The surface that the binder covers is a mostly helical patch on a bacterial peptidoglycan binding-like domain-containing protein. It takes in the end of one helix, the loop that follows it, and part of the helix near the C-terminus. The binder is a nanobody (VHH) of 123 residues.

Target sequence: MSAYEHNSDKFGYLNLEDFEHVQKALSELGFDPGKIDGKDGPNTQKAVREFQASASIKIDGIVGPQTRQSLVEELDRRSQDEAAS

Starting nanobody sequence: QVQLQESGGGLVQAGGSLRLSCAASGQTSRLRIMGWFRQAPGKEREFVALINLRDGGAYYADSVQGRFTISRDNAETTVYLQMNSLKPEDTAVYYCAATPGLAGFSSSGWSYWGQGTQVTVSS

A model of the two together, with the target as the first chain:
């Protein structure tokens, strides 16, 4: 399994090697990427910067390994909310 | 379990200033992000500002950039919104929000919410 895969009842299957799935992850987490079309447009770049700011990682608008890892970690955390509460 | 309590709202003339406070209590050690949203009558709740509690990084909606400053208390989980050069369009109920996770400019993704404090800016 890729280090950037997530699978849960709440969010379904996401593989963040796929840029369209990165956009879906951003949207599910409340970071509006605009169109979820697999293309790195201005709205997606803005959403990535917002996510990076929130995650305290380098704010460069680039979806690299650290951004992908942080996205998976937050998806995992939220899929566990029901058990914690 | 986190409780958020806003204070500092009120009536102010255009061009004036107000400082809002939001005190977090309960299990606050896990909180990562705090922020402010606002809602004017007939409009959707809109993002105003956020601060990352680990490093103090702050981000603002375009409509308030340069006029509002979000900050935090180093010793306690309290954040402030300093609002300068207020305009009538800043009139809204201001809500404090917080989350142990990560959050963006949409109200979804924020785990905890305050009751709101009214800010009214008269012309």
């Amino acid at each position: 399994m890729s280090a950037y895969e997530h699978n849960s009842d709440k969010f379904g299957y996401l593989n963040l090697e796929d840029f369209e799935h990165v956009q879906k992850a951003l949207s599910e987490l409340g970071f509006d990427p605009g169109k979820i079309d697999g293309k790195d447009g201005p709205n997606t770049q803005k959403a990535v910067r917002e996510f990076q700011a929130s995650a305290s990682i380098k704010i460069d608008g680039i979806v690299g390994p650290q951004t992908r890892q942080s996205l998976v970690e937050e998806l995992d955390r939220r899929s566990q909310d029901e058990a914690a509460s | 379990q986190v409780q958020l309590q806003e204070s500092g709202g009120g009536l102010v003339q255009a061009g004036g200033s107000l400082r809002l406070s939001c005190a977090a209590s309960g299990q606050t050690s896990r909180l990562r992000i705090m922020g402010w949203f606002r809602q004017a009558p007939g409009k959707e709740r809109e993002f105003v500002a956020l601060i990352n509690l680990r490093d103090g990084g702050a981000y603002y909606a375009d409509s308030v950039q340069g006029r509002f400053t979000i900050s935090r208390d180093n010793a306690e989980t309290t954040v402030y919104l300093q609002m300068n050069s207020l305009k009538p369009e800043d009139t809204a109920v201001y809500y404090c929000a917080a989350t142990p996770g990560l959050a963006g400019f949409s109200s979804s993704g924020w785990s905890y919410w305050g009751q709101g404090t009214q800010v009214t800016v008269s012309s």

Residues are numbered sequentially along each chain, with no antibody numbering scheme. Every structure and binding outcome here is a computed prediction, with no measured affinity behind it.

At the start, the binder's CDR3 places L102 against target F51, S54, A55 and E74, and F105 against target E50. In CDR2, binder N52 and D55 hydrogen-bond to target S56, while Y59 rests on target A53 and I59. Each step makes one or two replacements in the reference, meaning the best design so far.

## Step 1: I33L

Binder I33, in CDR1, packs against target S54. I33L seems to enhance the predicted affinity, and the variant becomes the reference.

L33 touches the same serine. Two hydrogen bonds disappear elsewhere, from binder N52 to target S56 and from the backbone of binder A103 to target S54. Moving the side-chain branch one carbon outward may ease the fit, but the contacts do not account for the gain.

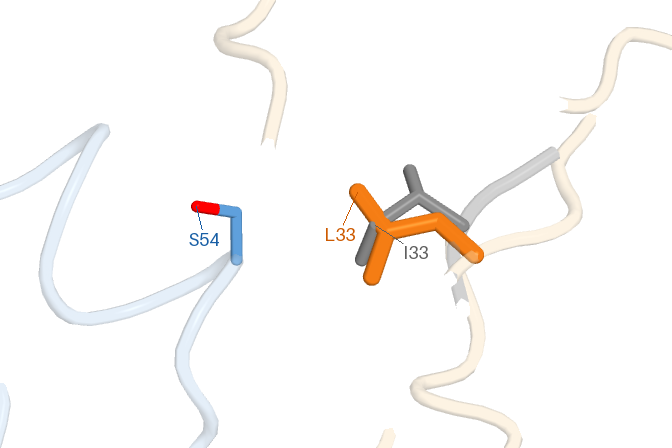
I33L beside target S54, with the old side chain in gray, the new one in orange and the target in blue. These views use one predicted model apiece and draw its polar contacts as dashes; a bond that most other predictions lack is treated as absent in the text.

## Step 2: R54T and T99L

Neither binder R54, in CDR2, nor binder T99, in CDR3, keeps a steady contact with the target. In terms of predicted binding, R54T with T99L makes the binder superior to the reference, and both are carried forward.

The new residues also make no steady contact. However, binder R32 now lies against target R77, despite their like charges. The effect is probably indirect, perhaps through the shape of the loops, and this step alone cannot tell us which replacement matters.

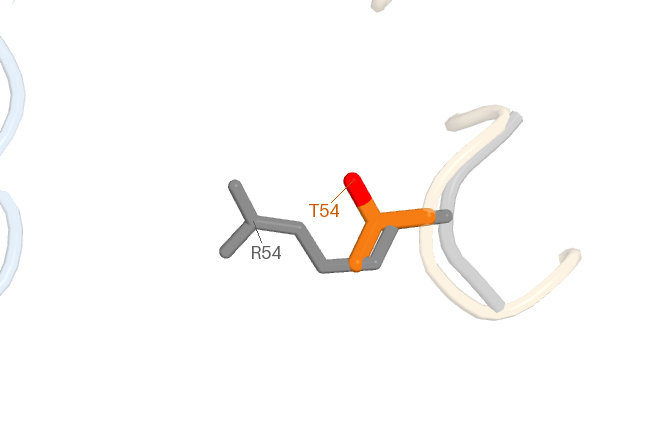
R54T in the binder, with no target residue near enough to be drawn.

## Step 3: F105R

Binder F105, in CDR3, lies on target E50 and A53, and its backbone hydrogen-bonds to E50. Carrying F105R, the modelled complex appears far less stable than the reference, so phenylalanine stays.

No reliable binding arrangement emerges for the variant. An arginine beside a glutamate suggests a salt bridge, but glutamate also has a nonpolar stem. The flat ring probably covers that stem and the methyl group of A53 better than a flexible, charged chain can.

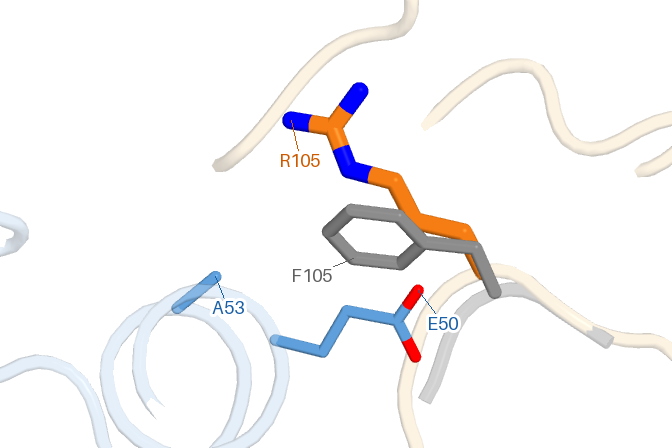
F105R laid onto the earlier design's pose, beside target E50 and A53.

## Step 4: F105K

Binder F105, with its ring on target E50 and A53, now becomes lysine. Relative to the reference, F105K is predicted to make a much poorer binder, and it is dropped.

Again the binder cannot be placed with confidence. Two different positive side chains give the same result, which suggests that nonpolar packing is worth more here than a charge complementary to E50.

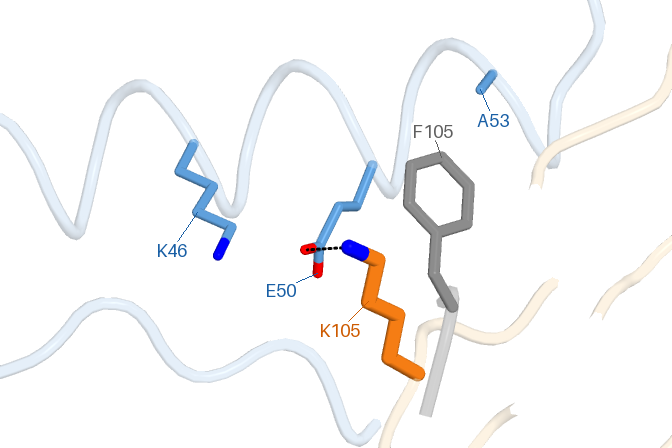
F105K with target K46, E50 and A53.

## Step 5: R32L and L33F

In CDR1, binder R32 forms a salt bridge with target E74 and leans on target R77, while binder L33 touches target S54. The predicted affinity with R32L and L33F is greatly diminished versus the reference, and neither is kept.

The variant has no dependable pose to inspect. Leucine cannot make the salt bridge, and phenylalanine may be too bulky for the space beside S54. Either change, or both, could be responsible.

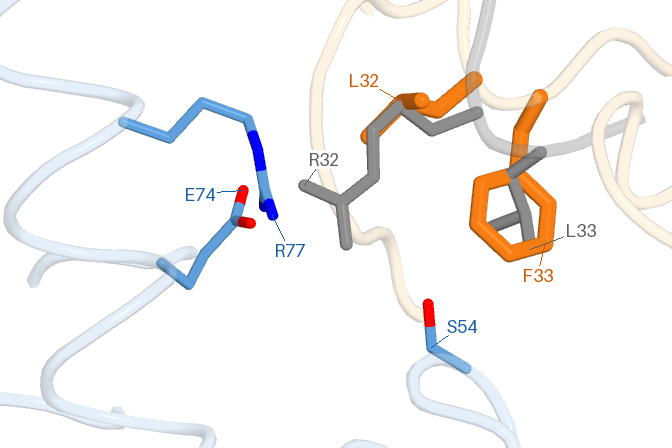
R32L and L33F with target S54, E74 and R77.

## Step 6: L102H

Binder L102, in CDR3, sits among target F51, S54, A55 and E74, and its backbone hydrogen-bonds to E74 and R78. In the L102H variant, the computed association with the target is far weaker than in the reference, which stays unchanged.

How the variant would dock is left uncertain. Leucine seems suited to this partly hydrophobic site between the two helices. Histidine is flat and polar, and burying its ring nitrogens without hydrogen-bond partners would be costly.

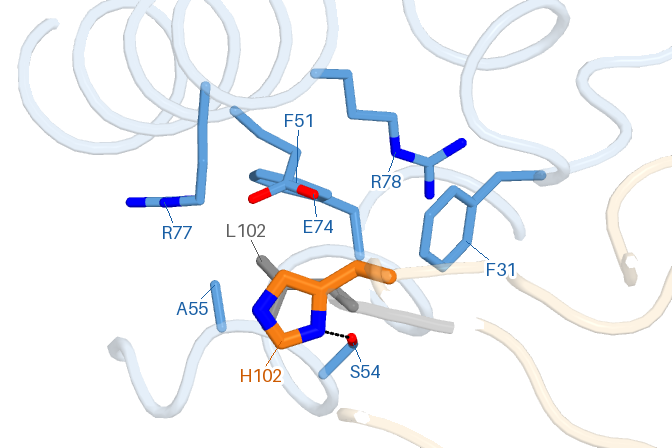
L102H among target F31, F51, S54, A55, E74, R77 and R78.

## Step 7: T54R

Binder T54 has no lasting contact with the target, and this replacement restores the starting arginine. T54R seems to leave the predicted affinity intact, and the reference keeps its threonine.

Arginine finds no steady partner either. This variant separates the two replacements of step 2. Since undoing R54T makes little difference, T99L is the likely source of that gain, although it acts without a steady target contact.

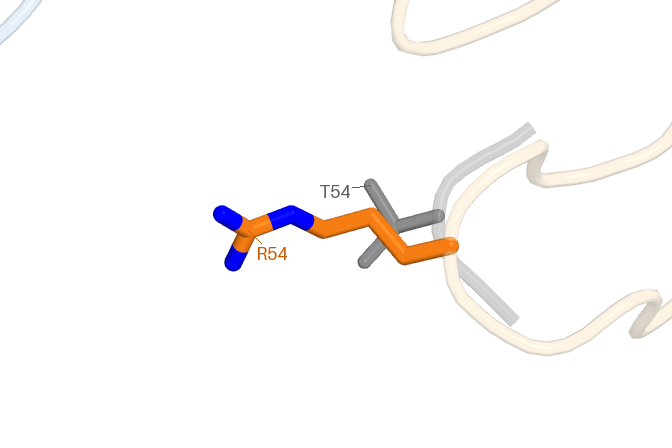
T54R in the binder, where no target residue lies close enough to be shown.

## Step 8: G101R

Binder G101, in CDR3, only grazes target E74 and R77. For binding the target, G101R is expected to make the design superior to the reference, and the variant takes over that role.

R101 packs against target R78, bringing two positive charges close together. Arginines can nevertheless associate, because their flat guanidinium groups can stack and their long stems offer surface for packing. Such contact may outweigh the repulsion here.

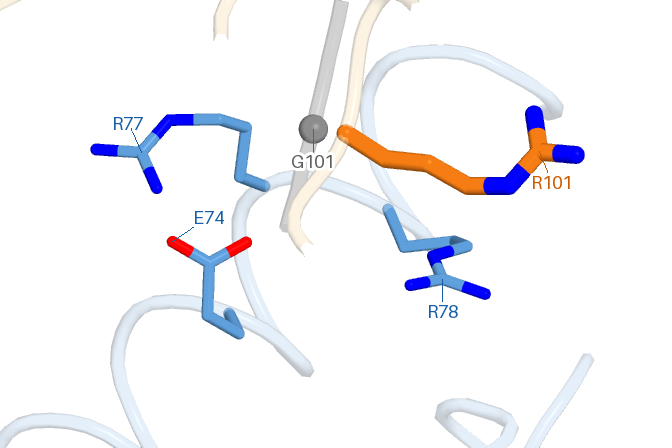
G101R with target E74, R77 and R78.

## Step 9: R101A

Binder R101, lying against target R78, is shortened to alanine. Carrying R101A, the complex appears less stable in the model than the reference, so arginine is retained.

A101 makes only glancing contact with R78. Removing the like charge brings no net benefit, presumably because the packing goes with it. Both small residues, glycine and alanine, fare worse than arginine at this position.

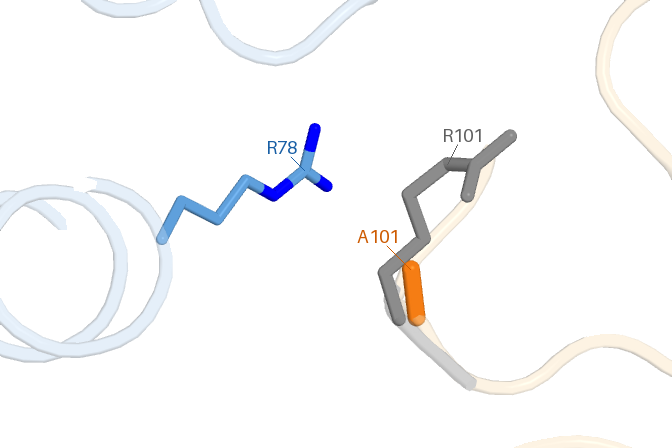
R101A next to target R78.

## Step 10: R32N

Binder R32 pairs with target E74 and rests against target R77. Relative to the reference, R32N gives a poorer predicted binder, and it is set aside.

N32 hardly reaches R77, and the salt bridge is gone. The backbone of binder L102 gains a hydrogen bond to target E74, apparently too little to compensate. This single replacement supports a role for the length and charge of R32, though it does not tell us what L33F contributes in step 5.

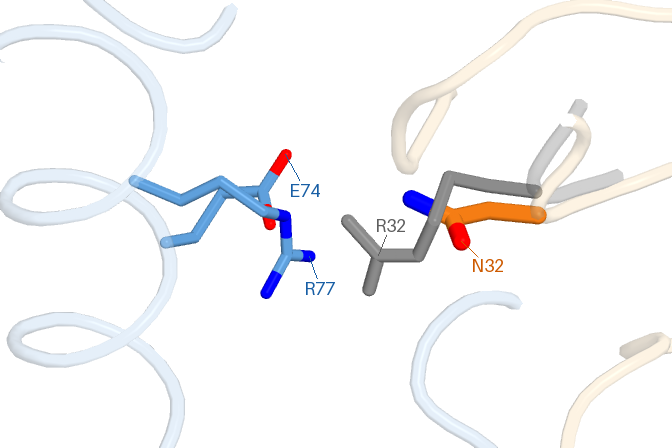
R32N with target E74 and R77.

## Step 11: N52Q and F105Y

Binder N52, in CDR2, hydrogen-bonds to the backbone of target S54 and touches target S56. Binder F105 covers target E50 and A53. With N52Q and F105Y together, computed affinity falls far below that of the reference, and both are discarded.

The variant settles into no trustworthy pose. Each replacement looks conservative, yet glutamine's extra carbon could displace the amide from its partner, and tyrosine's hydroxyl needs room and a partner of its own. We cannot assign the loss to either one.

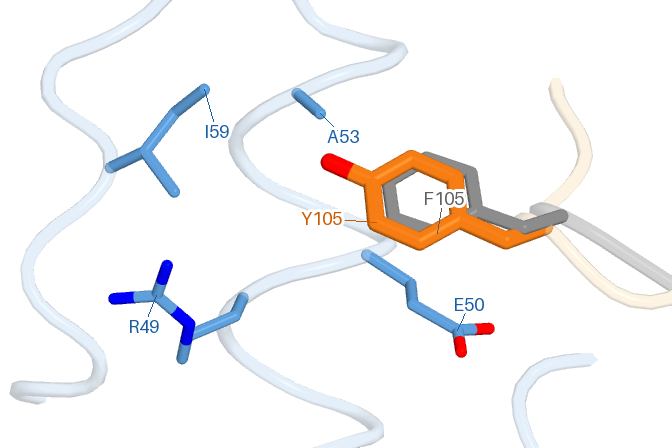
F105Y with target R49, E50, A53 and I59.

## Step 12: G57N

Binder G57, in CDR2, just brushes target S56. In the G57N variant, the modelled association is weaker than in the reference, so glycine remains.

N57 packs against S56, and binder N52 gains a hydrogen bond to the same serine. These added contacts do not explain the decline. One possibility is that the CDR2 turn prefers a backbone shape that glycine adopts most easily.

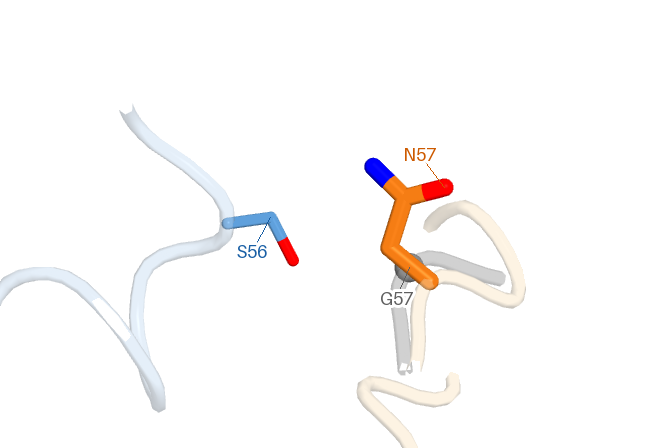
G57N beside target S56.

## Step 13: L102H

Binder L102 packs against target F51, S54, A55 and E74, and histidine is now tried in a reference that carries R101 next door. L102H seems to diminish the predicted affinity sharply, and leucine is kept.

As in step 6, no convincing docked arrangement results. The same outcome with either glycine or arginine at binder position 101 strengthens the inference that this site prefers a nonpolar side chain of leucine's shape.

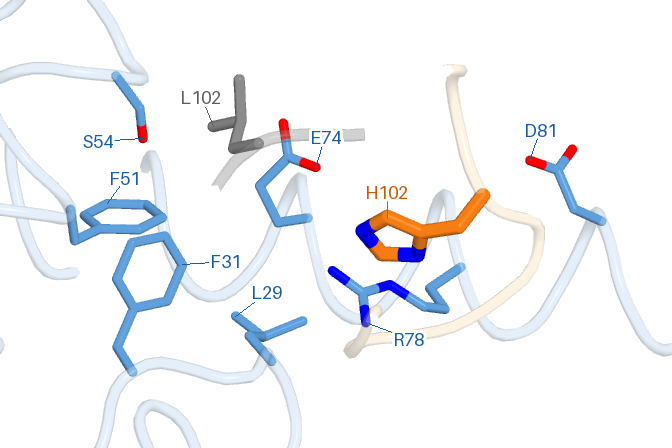
L102H superimposed on the earlier design's pose, among target L29, F31, F51, S54, E74, R78 and D81.

## Step 14: Y59V

Binder Y59, in CDR2, spans target A53 and I59. In terms of predicted binding, Y59V makes the binder inferior to the reference, and it is not adopted.

V59 still touches A53 but no longer reaches I59. Binder L50 also loses its packing against target S54. Valine is hydrophobic, but it is probably too short to cover both the helix end and the loop beyond it.

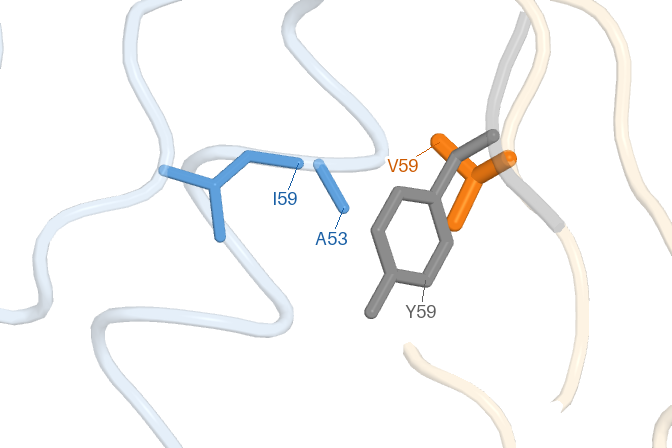
Y59V with target A53 and I59.

## Step 15: R101K

Binder R101, which packs on target R78, is exchanged for the other long basic residue. Carrying R101K, the predicted complex appears far less stable than the reference, so arginine stays.

The position of the binder on the target becomes uncertain. Positive charge and length are evidently insufficient. Lysine may keep the repulsion from R78 while lacking the flat group that can stack against it, which would also explain why it fares worse than neutral alanine.

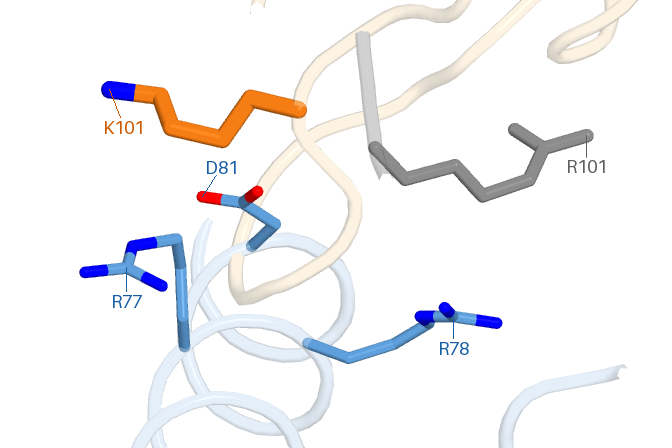
R101K placed on the earlier design's pose, near target R77, R78 and D81.

## Step 16: G109S

Binder G109, in CDR3, has no consistent contact with the target. Relative to the reference, G109S yields a better predicted binder, and the variant becomes the new reference.

S109 comes only fleetingly against target G30, too little contact to explain the gain. Serine allows fewer backbone conformations than glycine, so it may help hold CDR3 in its binding shape.

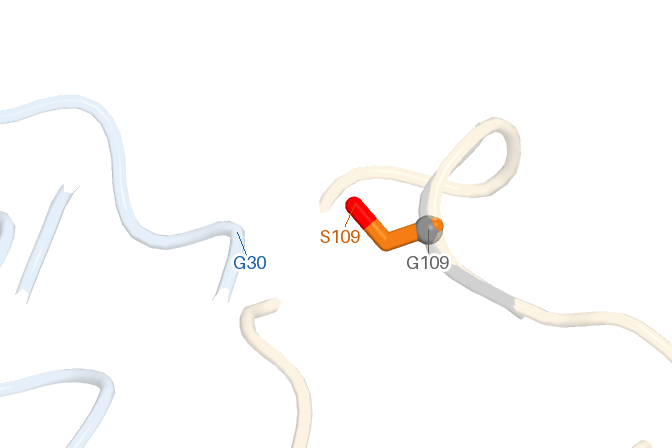
G109S near target G30.

## Step 17: Y59W and G104F

Binder Y59 rests on target A53 and I59, while binder G104, in CDR3, lightly touches target F31 and E50. Under Y59W and G104F, the expected affinity is much diminished versus the reference, and neither is carried forward.

No credible pose is found. Both replacements add bulk: tryptophan may overfill the tyrosine's place, and phenylalanine may collide with the target or distort the loop between L102 and F105. Their effects cannot be separated.

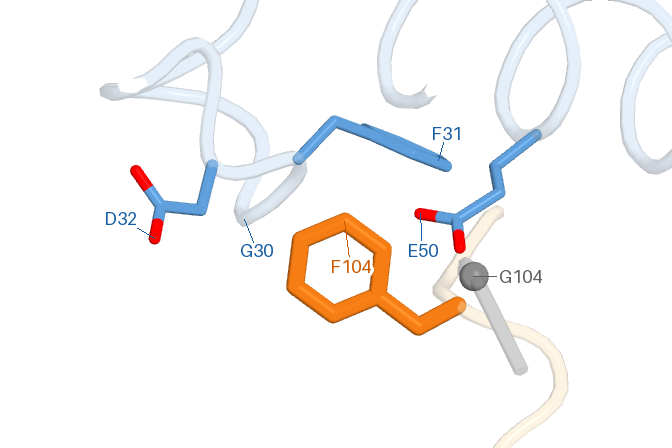
G104F with target G30, F31, D32 and E50.

## The resulting design

The best design overall is the reference from step 16, carrying I33L, R54T, T99L, G101R and G109S. It is predicted to bind far better than the starting nanobody, and its interface is modelled with confidence.

Final nanobody sequence: QVQLQESGGGLVQAGGSLRLSCAASGQTSRLRLMGWFRQAPGKEREFVALINLTDGGAYYADSVQGRFTISRDNAETTVYLQMNSLKPEDTAVYYCAALPRLAGFSSSSWSYWGQGTQVTVSS

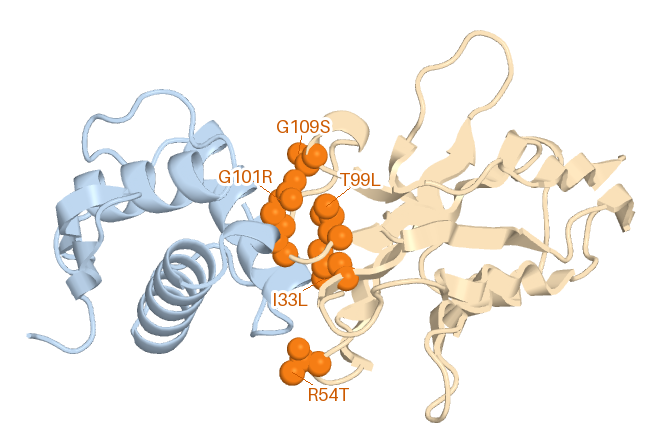
The whole final complex, with the target in pale blue, the binder in pale orange and the side chains that differ from the start as orange spheres.

## What this target wants

The predictions favor nonpolar and aromatic packing around the target helix that runs from E50 to A55. Binder L102 fills the site among F51, S54, A55 and E74, F105 covers E50 and A53, and Y59 reaches from A53 to I59. Binder L33, preferred to isoleucine, joins L50 against target S54. Hydrogen bonds surround this packing, from binder N52 and D55 to target S54 and S56, and from the CDR3 backbone to target E50, S54, E74 and R78.

Along the charged C-terminal helix, the predictions favor arginine. Binder R32 pairs with target E74 and packs on R77, and binder R101 lies against R78. Binder R30 also forms a salt bridge with target D81, although no step tests it. With little or no direct contact, serine at binder position 109 and probably leucine at 99 help, while position 54 accepts threonine or arginine.

The replacements to avoid, on these predictions, are histidine at binder position 102, a positive side chain at 105, lysine or a small residue at 101, asparagine at 32 or 57, and valine at 59. The enlarged side chains at 33, 52, 59, 104 and 105 are tested only in pairs, so they call for caution without being individually ruled out. Across this surface, the predictions favor a close fit in shape over simple matching of opposite charges.